Researcher: The target is a nuclear transport factor 2 family protein: MDPQDEFLSWAGPALHAAEAALAVGDPSHRIAMWSHRDPVSLFGAVGVSATGWDRLEPTFRRVAARLAGGHDVTVELMASDVVGDMAYTAAVVRFVGTIDGGEPRPFALRATSVFRREDGEWKVIHEHTDFISPDTPTDS

The starting minibinder is: SEEKMKEAAAEMLKIIDEMLAAGNSSNKILSRYPAYLYNNSKELKANGKGGISAKEQAELYGKAKKELKRRQ

Predicted starting complex, target first:
């Protein structure tokens, strides 16, 4: 199988599962999907700039605790590439739910994820996200 | 199981047919199909039938990508 096809076949469902779980307050898919081997880093849309797995794991739990009621989750992959043991995705994530309570509303964010192959498995080593208007169109 | 995967592949084709007929792009179908896989896996687990594993979901998603490319 083409390495790019193999990566995307895994990444599509895996990225969705991590986002769908997180949107209902469950960080477990994200924790399993990330590398636990430093260096790892996160520039999160909810105000996180952190490095190191010892900081990121509790950060994912704290972020998950702020999210509830997530549904209609989609991950639109707009670009990706695989070069050797490194890969990236550029995606738009959308969901309806709550962050820090209140009325449910739609959210959209851009997510760039960087992956490293470790022991034959792809792991996330860096993610950069920012919120965009949920009405922002994508050109794909 | 082989039977479960055959049923899932048939449902995949039905979803692709329906979404293409509704005017959706391949990219939009691929952005929505993982949600179907995730939710269907949860429903199967809730009914005691075992879910669709991460490896099985990757296989079905890869088949969906290939099928959409073939139809272009």
């Amino acid at each position: 199988m083409d390495p790019q096809d193999e990566f995307l076949s895994w990444a599509g469902p895996a990225l969705h599962a991590a986002e769908a779980a997180l949107a209902v307050g469950d960080p477990s898919h994200r924790i399993a999907m990330w590398s636990h081997r430093d260096p790892v880093s996160l520039f999160g849309a909810v105000g996180v700039s952190a490095t190191g797995w010892d900081r990121l794991e509790p950060t994912f739990r704290r972020v998950a605790a702020r999210l509830a009621g997530g549904h209609d989750v989609t991950v639109e992959l707009m670009a990706s590439d695989v070069v050797g043991d490194m890969a990236y995705t550029a995606a738009v994530v959308r969901f309806v739910g709550t962050i820090d309570g209140g009325e449910p509303r739609p959210f959209a964010l851009r997510a760039t994820s960087v992956f490293r192959r470790e022991d034959g498995e792809w792991k996330v080593i860096h993610e950069h996200t920012d919120f965009i208007s949920p009405d922002t169109p994508t050109d794909s | 199981s082989e039977e479960k995967m055959k049923e899932a592949a048939a449902e995949m084709l039905k979803i692709i047919d329906e979404m293409l007929a509704a005017g959706n792009s391949s990219n939009k179908i691929l952005s929505r199909y993982p949600a179907y896989l995730y939710n269907n896996s949860k429903e199967l687990k809730a009914n005691g039938k075992g879910g669709i594993s991460a490896k099985e979901q990757a296989e079905l998603y890869g088949k969906a990508k290939k099928e959409l490319k073939r139809r272009q």

Modeller: Every structure and outcome here is a computed prediction, with nothing measured in a lab.

Researcher: Which way, if any, do the binder mutations Q57->L and Y61->T move binding?

Modeller: Sharply downward, by prediction. In the binder's third helix, Q57 rests on target P13, while Y61 covers target L8, S9, G12 and P13. The variant cannot be placed reliably. Threonine plausibly covers too little of that surface, though either mutation could be responsible.

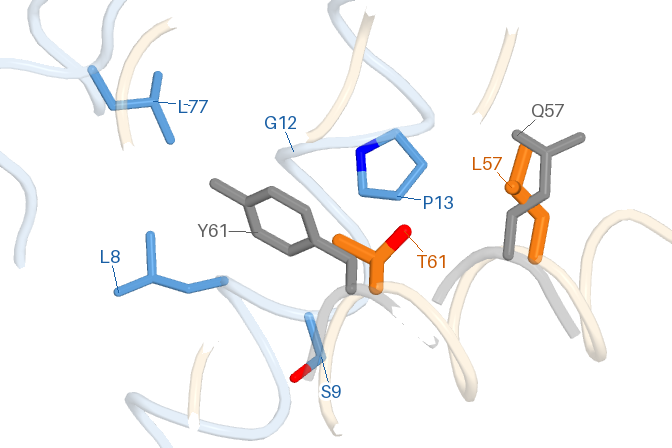
Y61->T and Q57->L overlaid on the baseline pose, with old side chains gray, new ones orange, and target L8, S9, G12, P13 and L77 blue. Here and below, any dashes link polar atoms that lie close in one sampled model; some don't hold up in repeat predictions, and the text doesn't count them.

Researcher: True or false: A58->Y with G62->H boosts affinity.

Modeller: False; predicted affinity drops steeply. Binder A58 only grazes target S9, W10 and P13, and G62 grazes that same S9. No dependable pose emerges, perhaps because the new rings crowd the target helix.

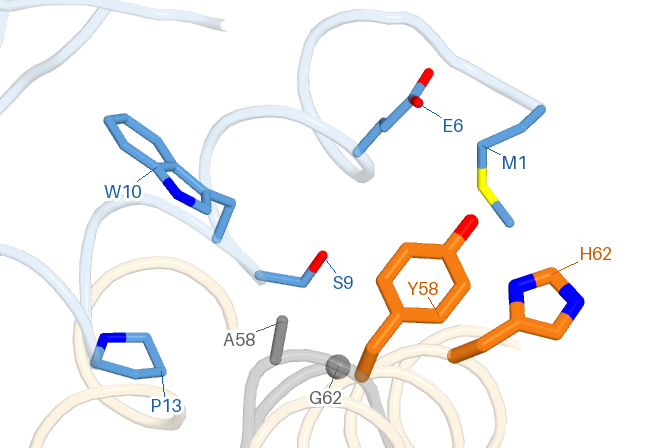
A58->Y and G62->H near target S9, W10 and P13.

Researcher: I'm worried P34->Y and Y38->W might wreck binding. Should I be?

Modeller: Yes, binding is predicted to worsen greatly. In the binder's second helix, P34 meets target G12 and H16, and Y38 lies against target H16, A17 and A20. Enlarging both may overfill the site, but the variant's placement is too uncertain to tell.

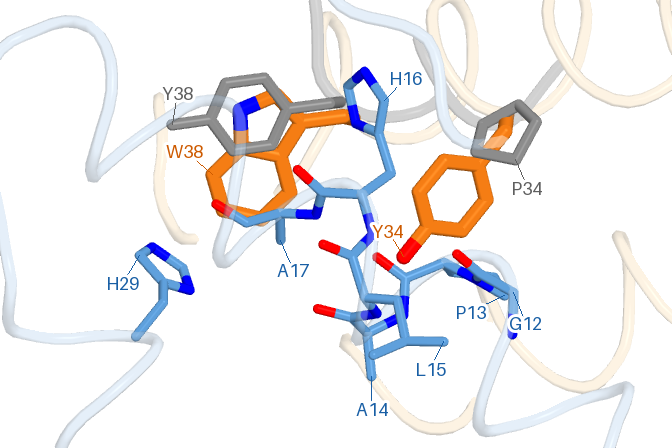
P34->Y and Y38->W overlaid on the baseline pose, near target G12, H16 and A17.

Researcher: Would K42->R with Y61->W count as affinity-maturing?

Modeller: No, it severely erodes modelled affinity and leaves no trustworthy pose. Binder K42 has no stable target contact, so suspicion falls on tryptophan, which may be too large for Y61's place over target G12 and P13.

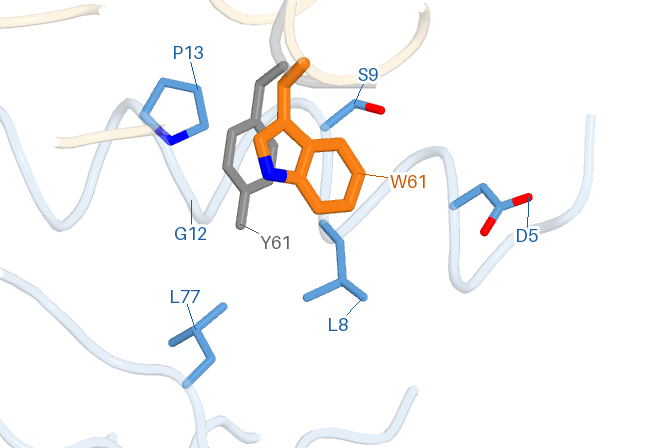
Y61->W beside target L8, S9, G12 and P13.

Researcher: Rate P34->A with K63->A for binding.

Modeller: Highly beneficial, the prediction says, and this becomes the baseline. Binder A34 keeps target H16 but leaves G12, while position 63 stays off the interface. Binder N27 now meets target E76 and hydrogen-bonds to the target's L77 backbone, and binder K28 forms a salt bridge with E76. Binder R32 and A35 ease away from target T74 and H16, respectively. Removing proline may let the second helix settle differently, though neither mutation is tested alone.

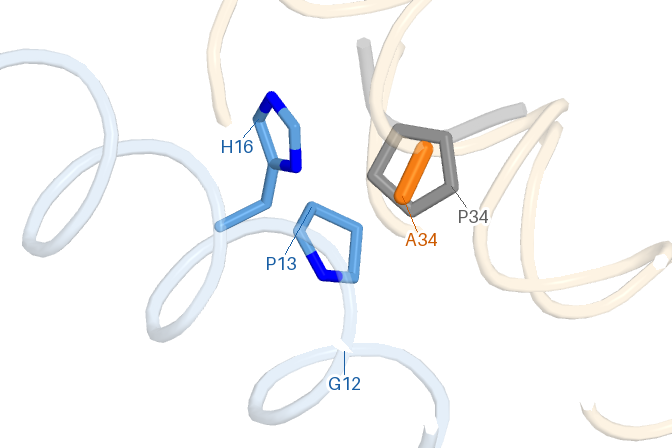
P34->A beside target G12, P13 and H16.

Researcher: In what direction do E43->D and K65->T move binding?

Modeller: Neither; predicted binding stays put. Binder D43 keeps a hydrogen bond to target H29, but loses the packing there and the close approach to negatively charged target D26. T65 gives up target L8, while binder K69 gains a salt bridge to target D5. These shifts may cancel.

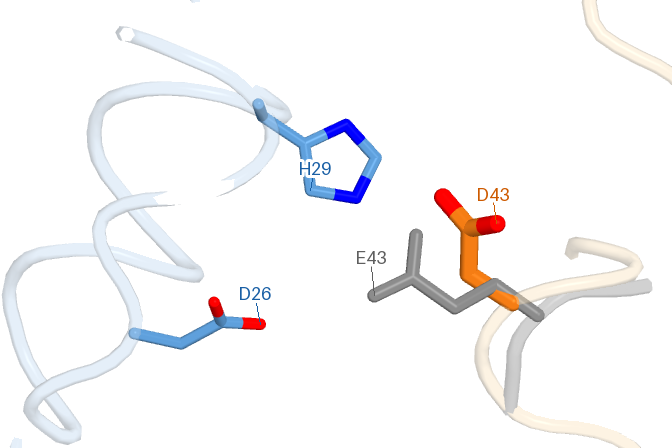
E43->D with target D26 and H29.

Researcher: True or false: N40->K with K65->L raises affinity.

Modeller: True, computed affinity rises, and both join the baseline. In the third helix, L65 lies against target D5 and L8, where lysine met only L8. Position 40 has no lasting contact either way. Binder K69 pairs with target D5, and binder E43 leaves target D26 and H29. Leucine's hydrophobic packing may help, but its share cannot be separated from the rest.

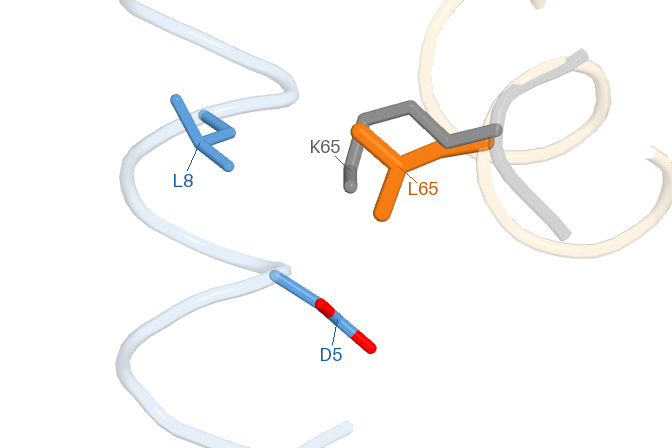
K65->L with target D5 and L8.

Researcher: Should I worry that K49->E and I52->L might wreck binding?

Modeller: No, they seem to leave predicted binding alone. Neither binder loop position engages the target before or after, and the baseline stands.

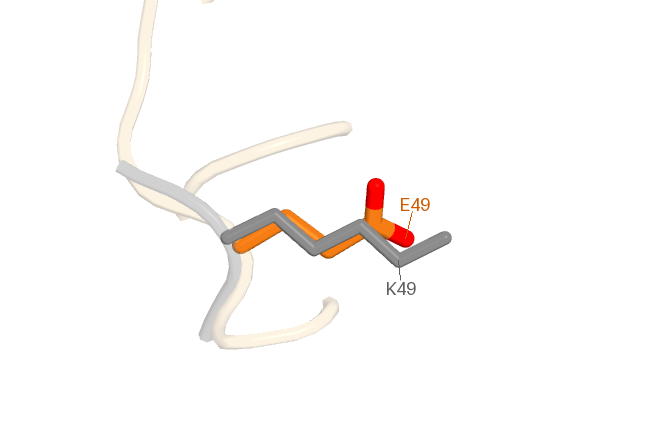
K49->E, with no target residue close enough to draw.

Researcher: Do S26->K and K45->E mature affinity?

Modeller: No, expected affinity stays flat. Both sit in the binder's second helix, where neither the old nor the new side chains find a steady target partner.

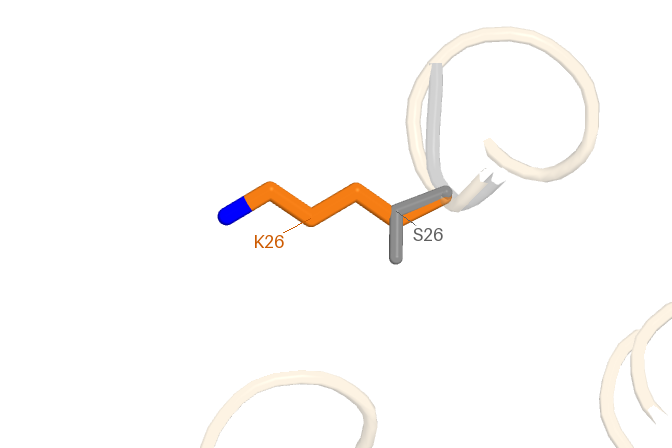
S26->K, with no target residue in drawing range.

Researcher: How do you rate S25->Y with Y38->W?

Modeller: Most likely neutral, by prediction. Binder W38 keeps target H16, A17 and A20 and also reaches A21 and H29. In a binder loop, Y25 trades a hydrogen bond to target S140 for packing. Binder N27 gains hydrogen bonds to target E76 and S140, while K28 loses its bond to target T138. Tryptophan is tolerated here, hinting that P34->Y drove the earlier loss, although that baseline differed.

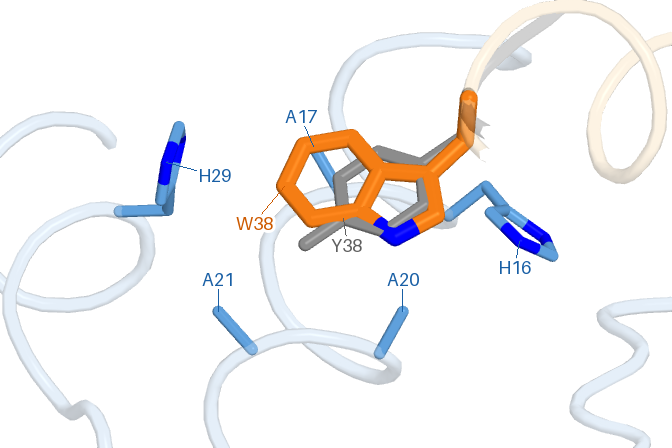
Y38->W among target H16, A17, A20, A21 and H29.

Researcher: Which way do S25->R and Y38->L take binding?

Modeller: Downward, in the prediction. Binder L38 holds target H16 and A17 but misses A20. R25 swaps the bond to target S140 for a salt bridge with target D139. Binder S31 gains a hydrogen bond to the target's V75 backbone, while K28 loses its polar links to target E76 and T138. Leucine's shorter reach or those lost links could explain it.

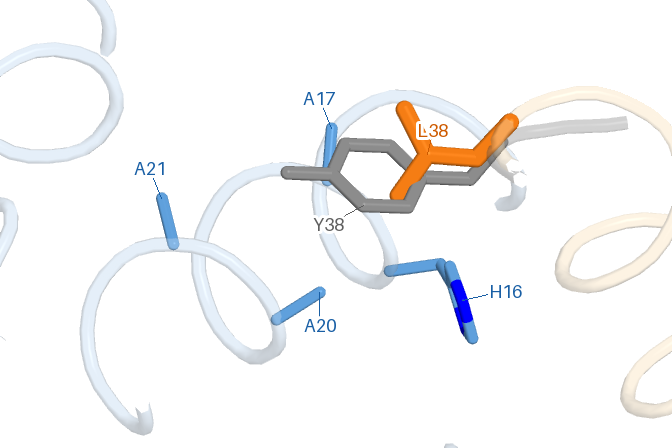
Y38->L beside target H16, A17, A20 and A21.

Researcher: True or false: A34->H with A58->Y improves affinity.

Modeller: False; modelled affinity falls a long way. Binder H34 touches target G12 as well as H16, Y58 presses on target S9 and W10 where alanine only brushed, and S31 bonds to the target's V75 backbone. Added contacts don't explain a loss. I infer that at least one position needs to stay small for the helices to sit close.

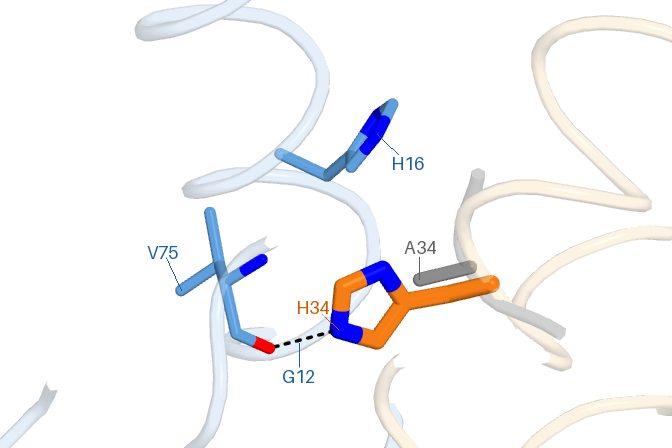
A34->H near target G12, H16 and V75.

Researcher: I'm concerned A35->Q and L65->W could spoil binding. Should I be?

Modeller: No, predicted binding hardly changes. Binder Q35 turns glancing contacts into packing on target H16 and a hydrogen bond to the target's V73 backbone. W65 keeps target D5 and L8 and adds a hydrogen bond to D5. Both sites appear to accept bulk without rewarding it.

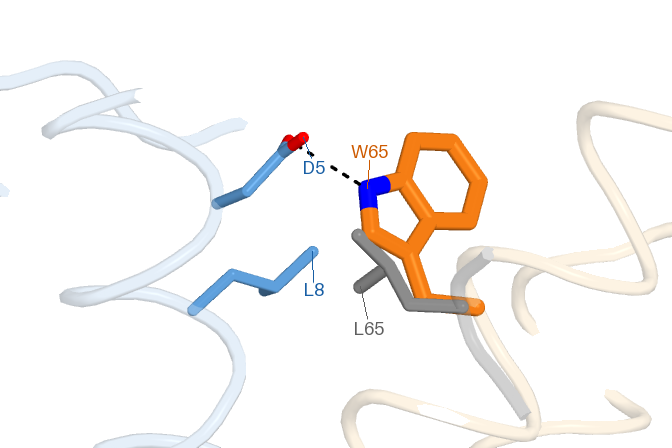
L65->W with target D5 and L8.

Researcher: Is Y61->F with L65->N an affinity-maturing change?

Modeller: No, computed affinity stays level. Binder F61 covers the same target L8, S9, G12 and P13, suggesting that tyrosine's hydroxyl is dispensable. N65 only skims target D5 and L8, so leucine's packing there seems inessential too.

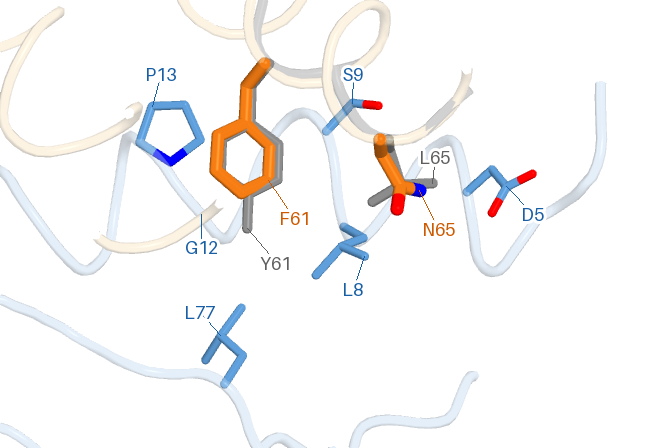
Y61->F and L65->N along target D5, L8, S9, G12 and P13.

Researcher: Rate Y38->M with L65->F.

Modeller: Very harmful, according to the prediction. Binder M38 keeps target H16 and A20 but loses A17, while F65 retains leucine's partners. Binder K28 loses its polar links to target E76 and T138, and K69 its bridge to target D5, though S31 gains the bond to target V75. Since position 65 accepts even tryptophan, the missing ring at 38 is the likelier cause.

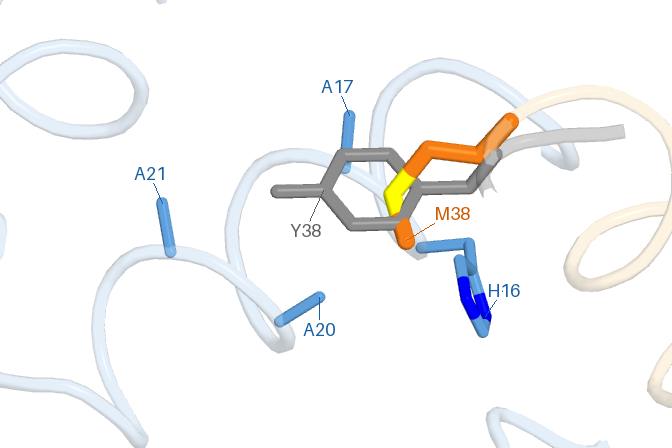
Y38->M beside target H16, A17, A20 and A21.

Researcher: Where do K45->E and I52->L move binding?

Modeller: Nowhere; it is expected to stay put. These binder helix and loop positions make no persistent target contact with either set of side chains.

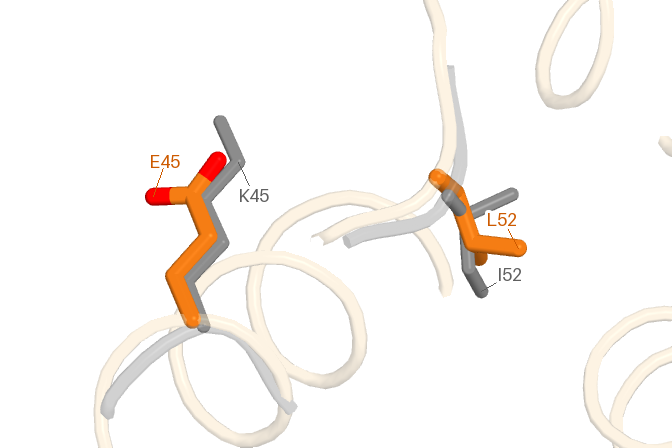
K45->E and I52->L, with no target residue near enough to show.

Researcher: True or false: K28->N with S31->Y boosts affinity.

Modeller: False; predicted affinity goes down. Shorter and uncharged, binder N28 loses the salt bridge to target E76 and the hydrogen bond to target T138. Y31 spreads over target T74, V75 and E76, where serine met only E76, and binder N27 slips off E76. The broader packing apparently cannot replace what is lost.

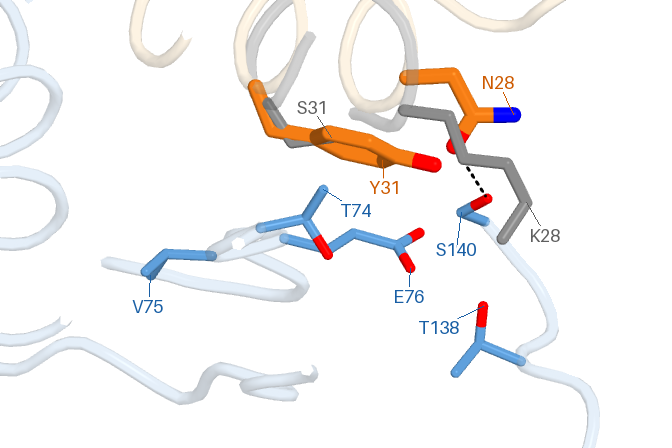
K28->N and S31->Y near target T74, V75, E76, T138 and S140.

Researcher: Need I worry about D17->S and A35->P?

Modeller: No, modelled binding is about the same. Binder position 17, in the first helix, stays off the target. P35 rests on target H16, which alanine only grazed. Proline often disturbs helices, but seems tolerated here.

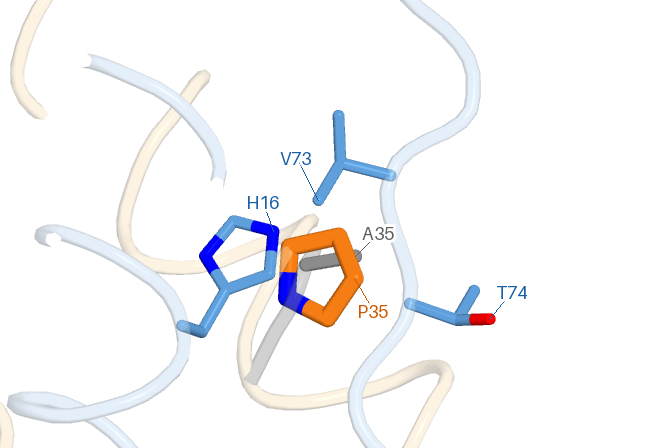
A35->P near target H16, V73 and T74.

Researcher: Would Y61->I with K69->D mature affinity?

Modeller: No, predicted affinity erodes drastically, and no reliable pose remains. Branched isoleucine may fit poorly where the flat ring covered target L8, S9, G12 and P13. Aspartate could also repel target D5, lysine's former salt-bridge partner. Either may contribute.

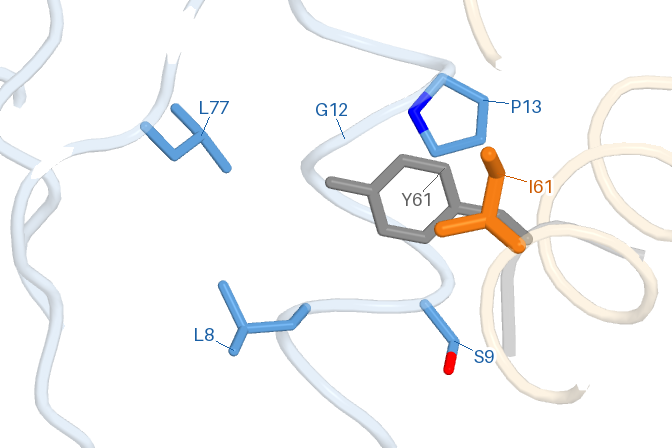
Y61->I overlaid on the baseline pose, with target L8, S9, G12, P13 and L77.

Researcher: Which design ranks best overall?

Modeller: The one carrying P34->A, N40->K, K63->A and K65->L, which has a confidently modelled interface and is predicted to bind far better than the start: SEEKMKEAAAEMLKIIDEMLAAGNSSNKILSRYAAYLYNKSKELKANGKGGISAKEQAELYGAALKELKRRQ

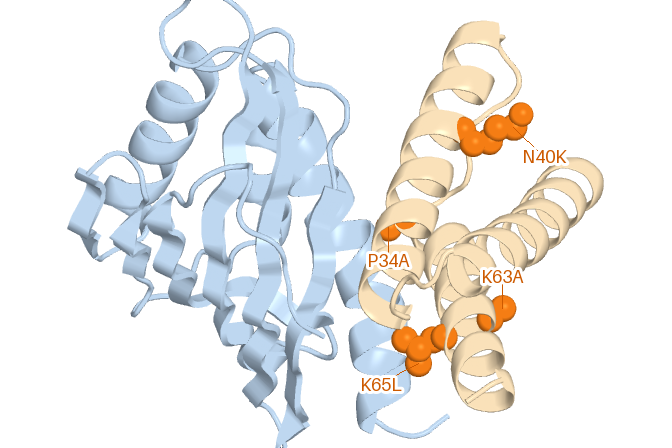
The whole final complex, with the target pale blue, the binder pale orange and side chains that differ from the start as orange spheres.

Researcher: What does this target want from a binder?

Modeller: The predictions favor two aromatic anchors against the target's helical surface. Binder position 61 suits tyrosine or phenylalanine over target L8, S9, G12 and P13, where glycine's lack of a side chain plausibly makes room for a flat ring. Position 38 suits tyrosine or tryptophan over target H16, A17 and A20. Nearby, alanine is favored at binder 34 and 58, and glycine at 62.

They also favor a polar patch at the target's strand: binder K28 pairing with target E76 and bonding to T138 in a target loop, binder N27 bonding to the target's L77 backbone, and a small S31 alongside. Binder L65 and K69 suit target L8 and D5, though 65 is permissive and the K69 salt bridge also appears without any gain.

The variants to avoid replace the ring at 38 or 61 with a nonaromatic side chain, put tryptophan at 61, crowd the small positions, or remove the lysines facing the target's acids. Because the mutations come in pairs, each single-position preference remains an inference.